The target is a TfoX/Sxy family protein from Luteimonas.

Target sequence: MRTNDNEFLRFVFEQLSALPDLSAADFFGGTGIKAGTAMFAMIMDGTLYFATDEASRQEYVAFGSRRFSYRTKSRLVETKFFEVPAEVLDDRERLAEFAKCAIAVVQATSHARTRGRRKQEG

Starting minibinder sequence: LTEAQRQAQARHMEDFLKAARRVEGASAAEFRRAFREQLQRSRPGAAAYPPLRAEIERYLEFVRNSSDEQVQALFRELHRDPLLMIEPGNQ

Predicted complex (target, then binder):
């Protein structure tokens, strides 16, 4: 059965309507969702994922959400992106809270990696 | 996703990150060349995953039609986004 991925993306954006300056772009076969330049969410195979850190991840795990991961030739790469629980997705206020946390996570991570990467990249 | 589609996606992510390492400290023109070469190398394997193949074709067109600065900016943005995705211990 072929699904309408544009329809799910539109639904996700409607649910996130309280947040300003959101955009979507292609991301390795799925869709990345950005706040400004920070990609805090993605849609892969019809599932919405948000970025997490060690603290925020625990609530996702409590909901039973799965981590997005993929396998390369020699290792499993586990990402920091976790499935947004369906009950959160359907509740705009809860979704906005989860999204703001995810935005903060990726903004903090981006700043830290930019500083360290600048030194390492030389 | 099927297993073949997952592998195509994973190979493209891995190949992109390898290209990013090669261009550390490089000029904007070198970013364009590395990005085009990586996209062209990834294109055949992406046949297993049509949305990924279409994405690669759009990026190749962008690379052809944009300034060196625009290509470098997109490359750096895509490079940052995969790093934000990956757990630090898996890099």
């Amino acid at each position: 059965m072929r699904t309408n991925d544009n329809e799910f993306l539109r639904f996700v954006f409607e649910q996130l309507s309280a947040l300003p300056d959101l955009s979507a772009a292609d991301f390795f076969g799925g869709t990345g969702i950005k706040a400004g330049t920070a990609m805090f969410a993605m849609i892969m195979d019809g599932t919405l994922y948000f970025a997490t850190d060690e603290a925020s991840r625990q609530e996702y795990v409590a909901f039973g959400s799965r981590r997005f991961s993929y396998r390369t030739k020699s290792r499993l790469v586990e990402t920091k992106f976790f499935e947004v629980p369906a009950e959160v997705l359907d509740d705009r206020e809860r979704l906005a809270e989860f999204a703001k946390c995810a935005i903060a996570v990726v903004q903090a991570t981006s700043h830290a990696r930019t500083r360290g990467r600048r030194k390492q990249e030389g | 996703l099927t297993e073949a589609q997952r592998q195509a996606q994973a190979r493209h992510m891995e190949d992109f990150l390898k290209a990013a390492r090669r261009v550390e400290g490089a000029s904007a023109a070198e970013f364009r060349r590395a990005f085009r070469e990586q996209l062209q190398r990834s294109r055949p394997g992406a046949a297993a995953y049509p949305p990924l193949r279409a994405e690669i074709e759009r990026y190749l067109e962008f690379v052809r039609n944009s300034s060196d600065e625009q290509v470098q900016a997109l490359f750096r943005e895509l490079h940052r986004d995969p790093l934000l995705m990956i757990e630090p211990g898996n890099q």

All structures and binding effects described here were predicted computationally, and none was measured.

## Candidate 1: position 55

The binder was mutated from E to Q at position 55. The glutamate lay against target D26 and F28 and hydrogen-bonded to the backbone of target F28 and G29. The mutation was expected to reduce affinity sharply, and the starting design remained the current lead. No reliable complex was predicted. Glutamine is similar in size but neutral, which suggested that this stretch of backbone prefers a charged hydrogen-bond acceptor.

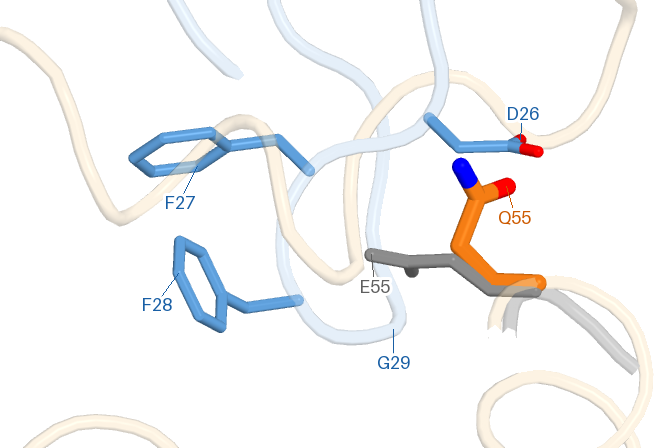
E to Q at position 55, overlaid on the lead's pose near target D26–G29, with the old side chain gray, the new one orange and target residues blue. Here and below, any dashes link polar atoms that lie close in one sampled model; the text follows the consensus of the predictions, so the two can differ.

## Candidate 2: position 44

P to A at position 44 replaced a helix 2 residue with no stable target contact. Predicted affinity was essentially unchanged, and the mutation was not kept. Alanine also stayed clear of the target, which probably explained the tolerance, although binder Y59 lost its hydrogen bond to the target D26 backbone.

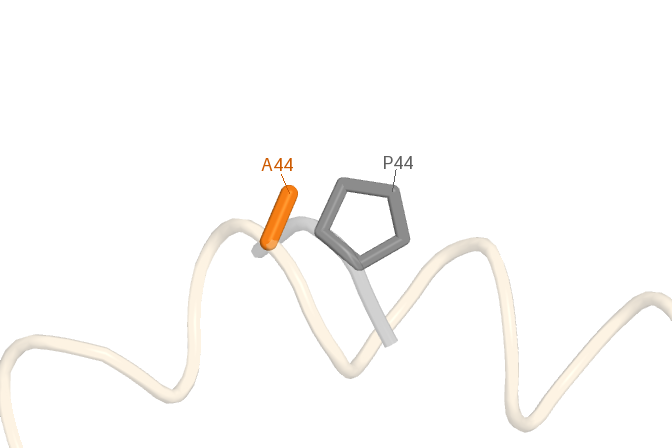
P to A at position 44, with no target residue close enough to draw.

## Candidate 3: positions 13, 14 and 52

This candidate combined M to Q at position 13, E to D at position 14 and L to M at position 52. Binder M13 had rested on target F28 and Y70, E14 on target T72, and L52 on target F28 and G29. A large reduction in affinity was expected, and the set was discarded. The binder could not be placed with confidence. Polar glutamine may have suited the aromatic surface poorly, but its effect was not isolated.

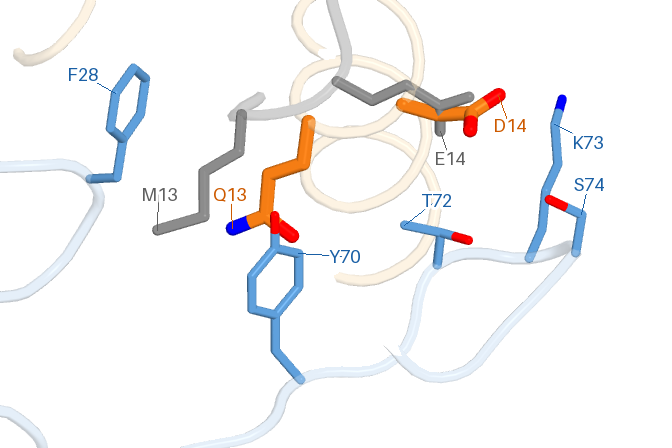
M to Q at position 13 and E to D at position 14, near target F28, Y70 and T72.

## Candidate 4: positions 1, 10 and 81

The mutations were L to A at position 1, A to I at position 10 and D to K at position 81. Binder L1 had contacted target D45, and A10 target Y70, while D81 touched target F27 and M39 and formed a salt bridge with target K34. Together they were expected to reduce affinity greatly and were dropped. No dependable pose emerged. Repulsion between the new lysine and target K34 was one plausible cause, and crowding by isoleucine another.

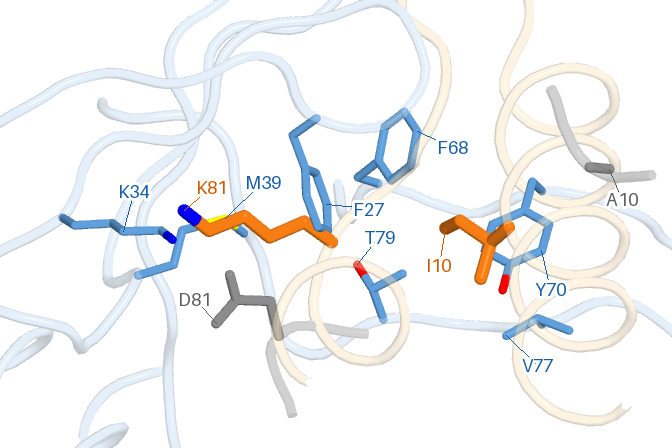
D to K at position 81 and A to I at position 10, overlaid on the lead's pose near target F27, K34 and Y70.

## Candidate 5: position 79

H to L at position 79 altered a helix 4 residue that had no persistent target contact. The mutation was expected to enhance affinity, and this candidate became the current lead. Leucine packed against target F28, as did binder L17, and binder E24 paired with target R113. Binder D81 and M85 gave up some packing. Added nonpolar cover for the F28 ring may have accounted for the gain.

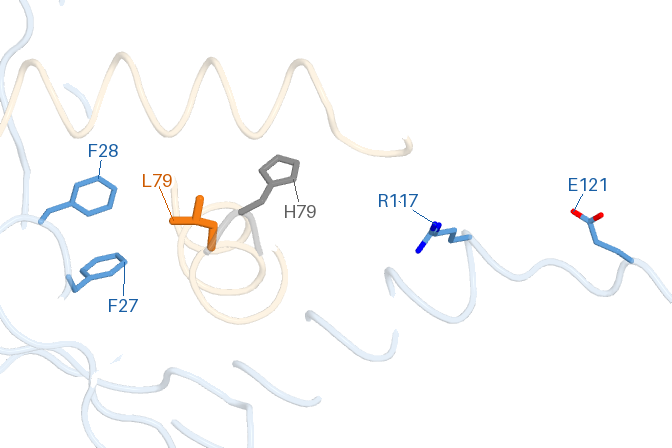
H to L at position 79, near target F27 and F28.

## Candidate 6: positions 55, 77 and 84

E to Y at position 55 was combined with E to I at position 77 and L to F at position 84. Besides its backbone bonds, binder E55 touched target D26, F27 and F28. Binder E77 paired with target K34 and touched T37, and binder L84 lay on target T109, S110 and R113. Affinity was expected to fall steeply, so the current lead stood. The binding mode was unresolved. Losing E55 might have sufficed, as in candidate 1, though the other mutations could have contributed.

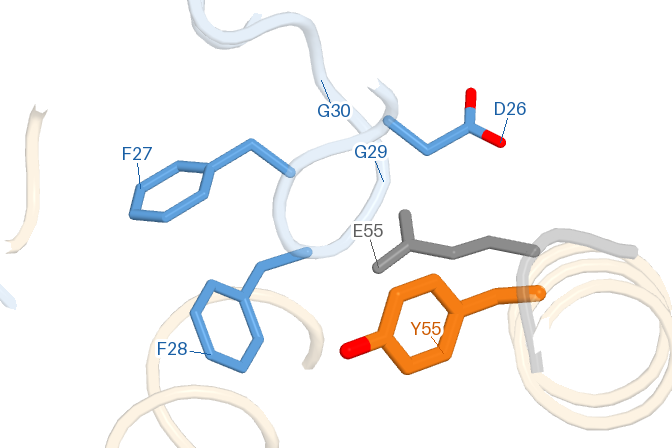
E to Y at position 55, overlaid on the lead's pose near target D26–G30.

## Candidate 7: positions 14, 31 and 38

This candidate carried E to D at position 14, F to Q at position 31 and Q to L at position 38. Only binder E14 had made a steady contact, with target T72. The combination was expected to enhance affinity and was adopted as the current lead.

Aspartate still touched target T72, and the other new residues stayed off the interface. Binder D81 gained contact with target F27 and a salt bridge to K34, and binder P51 reached target G29. Binder M13, L17 and E24 lost contacts with target F68, F28 and R113, respectively. These shifts did not clearly explain the gain, and no single mutation could be credited.

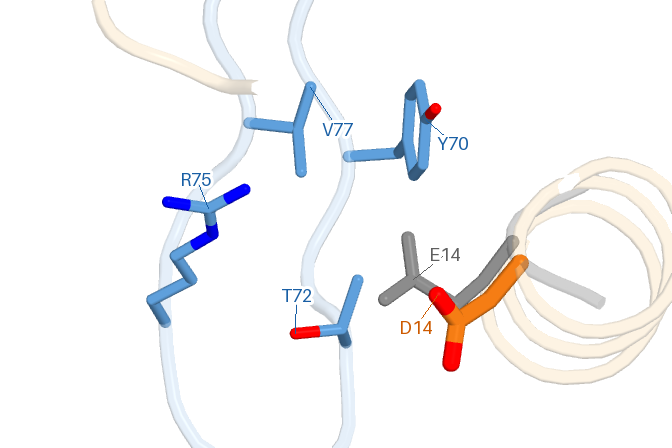
E to D at position 14, near target Y70 and T72.

## Candidate 8: position 87

E to S at position 87 removed a loop glutamate that formed salt bridges with target R57 and R67, packed against target T79 and K80, and bonded backbone to backbone with target E78. The expected result was a large reduction in affinity, and serine was not kept. The prediction gave no trustworthy pose. Serine lacks both the reach and the charge of glutamate, and either loss might have mattered.

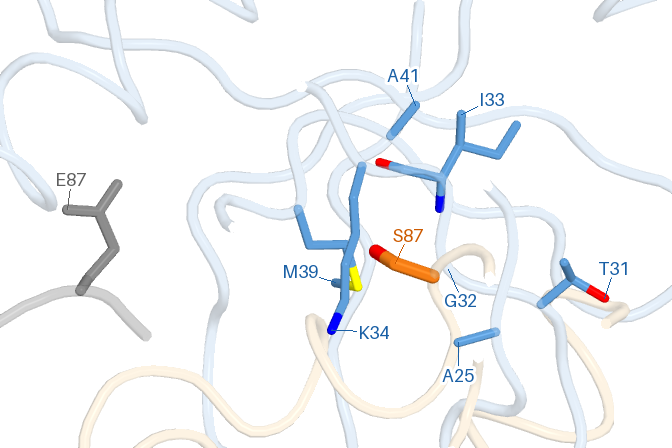
E to S at position 87, overlaid on the lead's pose, with target residues including T31, K34 and M39.

## Candidate 9: positions 10, 84 and 86

A to V at position 10 accompanied L to K at position 84 and I to W at position 86. The original residues had touched target Y70, T109 and V77, respectively, and the binder L84 backbone bonded to target K80. This set was expected to reduce affinity severely and was abandoned. No confident placement was found. Added bulk, or a positive charge near target K80, may have been responsible.

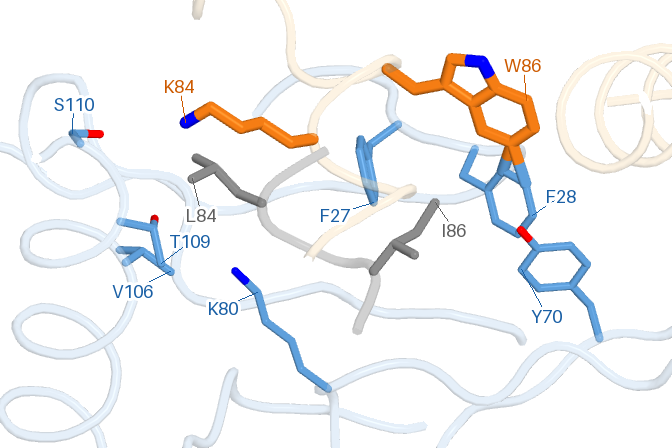
L to K at position 84 and I to W at position 86, with target residues including K80, T109 and S110.

## Candidate 10: positions 87, 90 and 91

The binder's tail received E to N at position 87, N to I at position 90 and Q to E at position 91. Binder E87 had paired with target R57 and R67. Binder N90 lay along target V77 and E78, with hydrogen bonds to R75 and E78, while binder Q91 only grazed target R75. Much weaker affinity was expected, and the current lead was retained. The complex was not reliably modelled. Shortening residue 87 and removing the amide at 90 could each have loosened the tail.

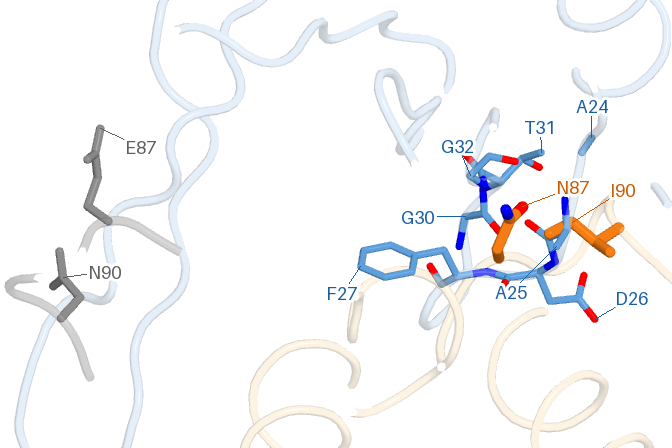
E to N at position 87 and N to I at position 90, overlaid on the lead's pose, with target residues including D26, F27 and T31.

## Candidate 11: position 55

E to R at position 55 reversed the charge of the residue that sat beside target D26 and bonded to the target F28–G29 backbone. It was expected to reduce affinity greatly and was rejected. Arginine still touched target D26 and F28 and formed a salt bridge with D26, but the backbone hydrogen bonds disappeared. Binder R58 lost its own bridge to target D26, while binder R6 gained one to target D45. The backbone bonds therefore seemed more valuable than matching the neighboring charge.

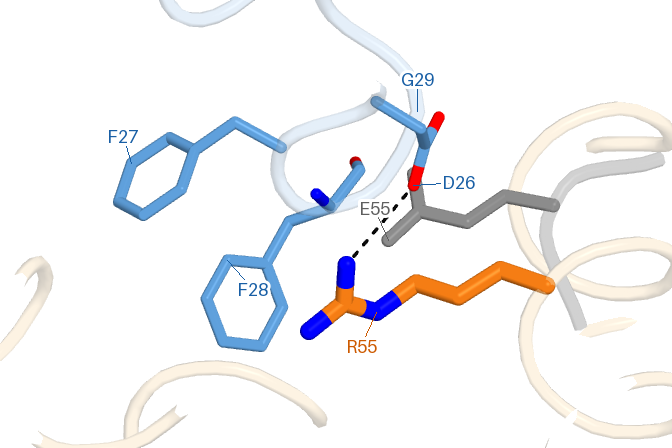
E to R at position 55, near target D26–G29.

## Candidate 12: positions 84, 87 and 91

The mutations were L to Q at position 84, E to R at position 87 and Q to L at position 91. Binder L84 had contacted target T109 and K80, E87 had paired with target R57 and R67, and Q91 had brushed target R75. A steep drop in affinity was expected, and none was carried forward. The pose was uncertain. An arginine facing target arginines was a likely liability, although it was not tested alone.

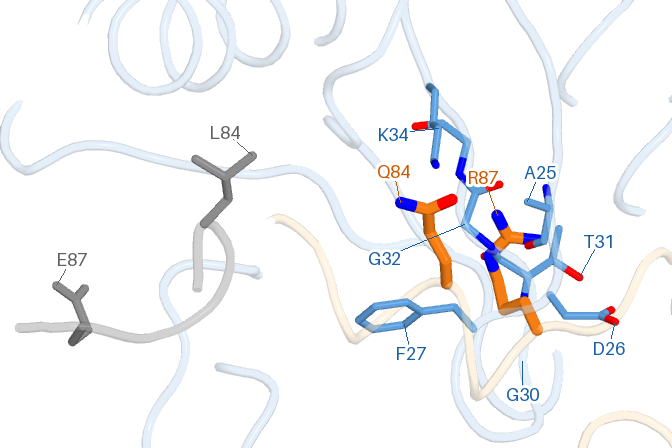
E to R at position 87 and L to Q at position 84, overlaid on the lead's pose, with target residues including D26, F27 and K34.

## Candidate 13: position 55

E to F at position 55 put an aromatic ring in place of the glutamate bonded to the target F28–G29 backbone. This was expected to reduce affinity drastically, leaving the current lead in place. No credible complex was obtained. Phenylalanine cannot accept those hydrogen bonds, and any packing with target F28 apparently could not compensate.

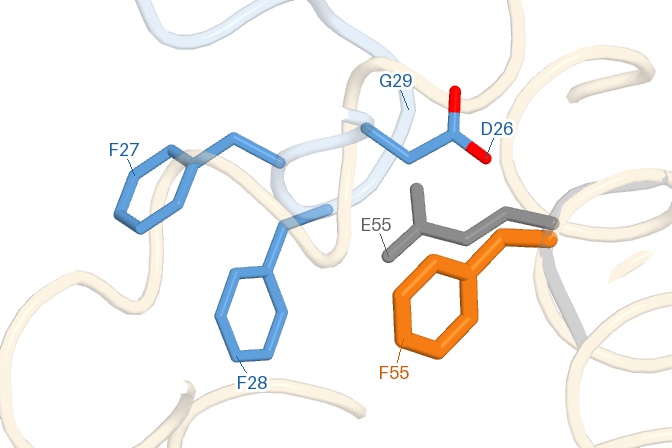
E to F at position 55, overlaid on the lead's pose near target D26–G29.

## Candidate 14: position 82

P to F at position 82 changed a helix 4 residue that rested on target F27 and F28. A large enhancement of affinity was expected, and the candidate became the current lead. Phenylalanine contacted target F28 and Y70. Binder M13 regained contact with target F68, while binder P51 left target G29. The ring probably filled the space between the target's aromatic side chains better than proline had.

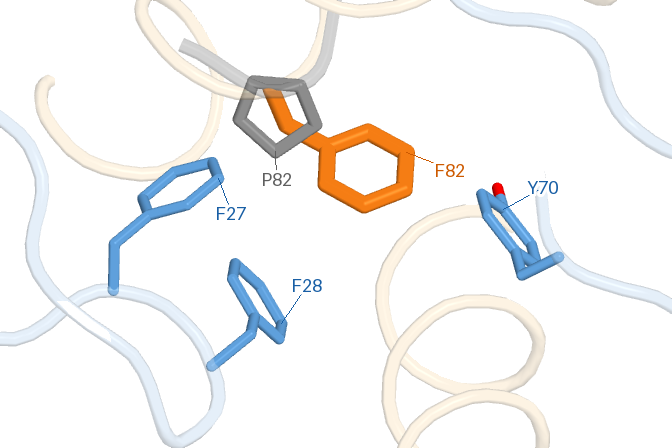
P to F at position 82, near target F27, F28 and Y70.

## Candidate 15: position 82

F to Y at position 82 added a hydroxyl to the ring touching target F28 and Y70. Affinity was expected to stay about the same, and phenylalanine was retained. Tyrosine preserved the packing and hydrogen-bonded to target Y70. The new bond may only have repaid the cost of taking the hydroxyl out of water.

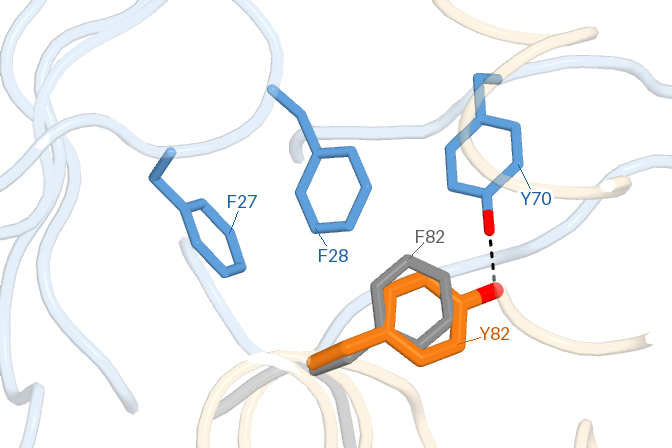
F to Y at position 82, near target F27, F28 and Y70.

## Candidate 16: position 87

E to Q at position 87 neutralized the residue that paired with target R57 and R67 and lay along target E78–K80. No appreciable change in affinity was expected, and the current lead was kept. Glutamine lost the salt bridges and made only glancing contact with target K80, T109 and R113. Binder N90 also lost its bond to the target E78 backbone. The contacts did not explain why glutamine was tolerated when serine was not. Side-chain length may have mattered, or binder F82, absent from the serine candidate, may have made the tail less critical.

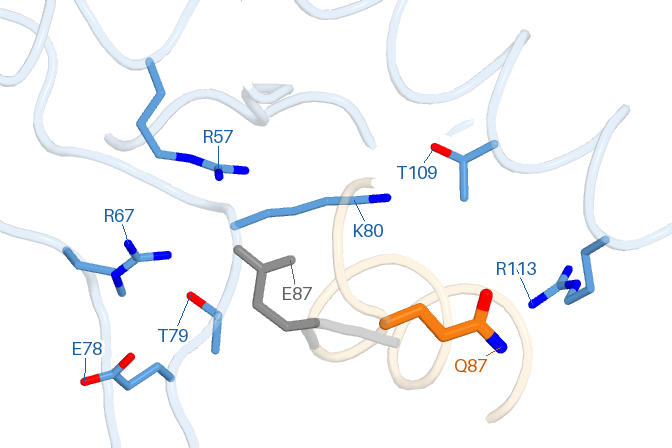
E to Q at position 87, near target R57, R67 and K80.

## Final design and target preferences

Candidate 14 was the best design overall, with predicted affinity far above that of the starting binder. It carried E to D at position 14, F to Q at position 31, Q to L at position 38, H to L at position 79 and P to F at position 82.

Final sequence: LTEAQRQAQARHMDDFLKAARRVEGASAAEQRRAFRELLQRSRPGAAAYPPLRAEIERYLEFVRNSSDEQVQALFRELLRDFLLMIEPGNQ

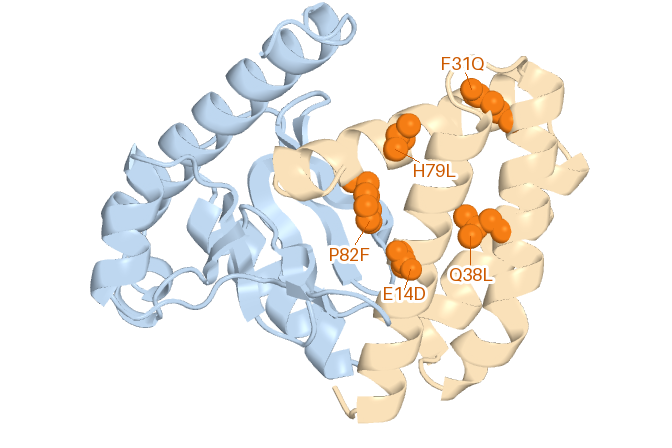
The final complex, with the target pale blue, the binder pale orange and the mutated side chains as orange spheres.

The predictions favored nonpolar packing around target F27, F28, F68 and Y70, supplied by binder residues including M13, F16, L52 and M85 and by an aromatic ring, F or Y, at position 82. Leucine was preferred to histidine at binder position 79, although it made no steady contact in the final complex. Binder position 55 called for glutamate to engage the target F28–G29 backbone, despite the nearby charge of target D26, which binder R58 paired with.

The predictions also favored a long polar side chain, E or Q, at binder position 87. Binder D81 opposite target K34, and L84 and I86 against target T109 and V77, appeared worth keeping, although they were mutated only in combinations. The clearest changes to avoid were replacing binder E55, even with glutamine, and shortening residue 87 to serine. On weaker evidence, the predictions also disfavored a polar residue at binder position 13 and positive charges at 81, 84 or 87.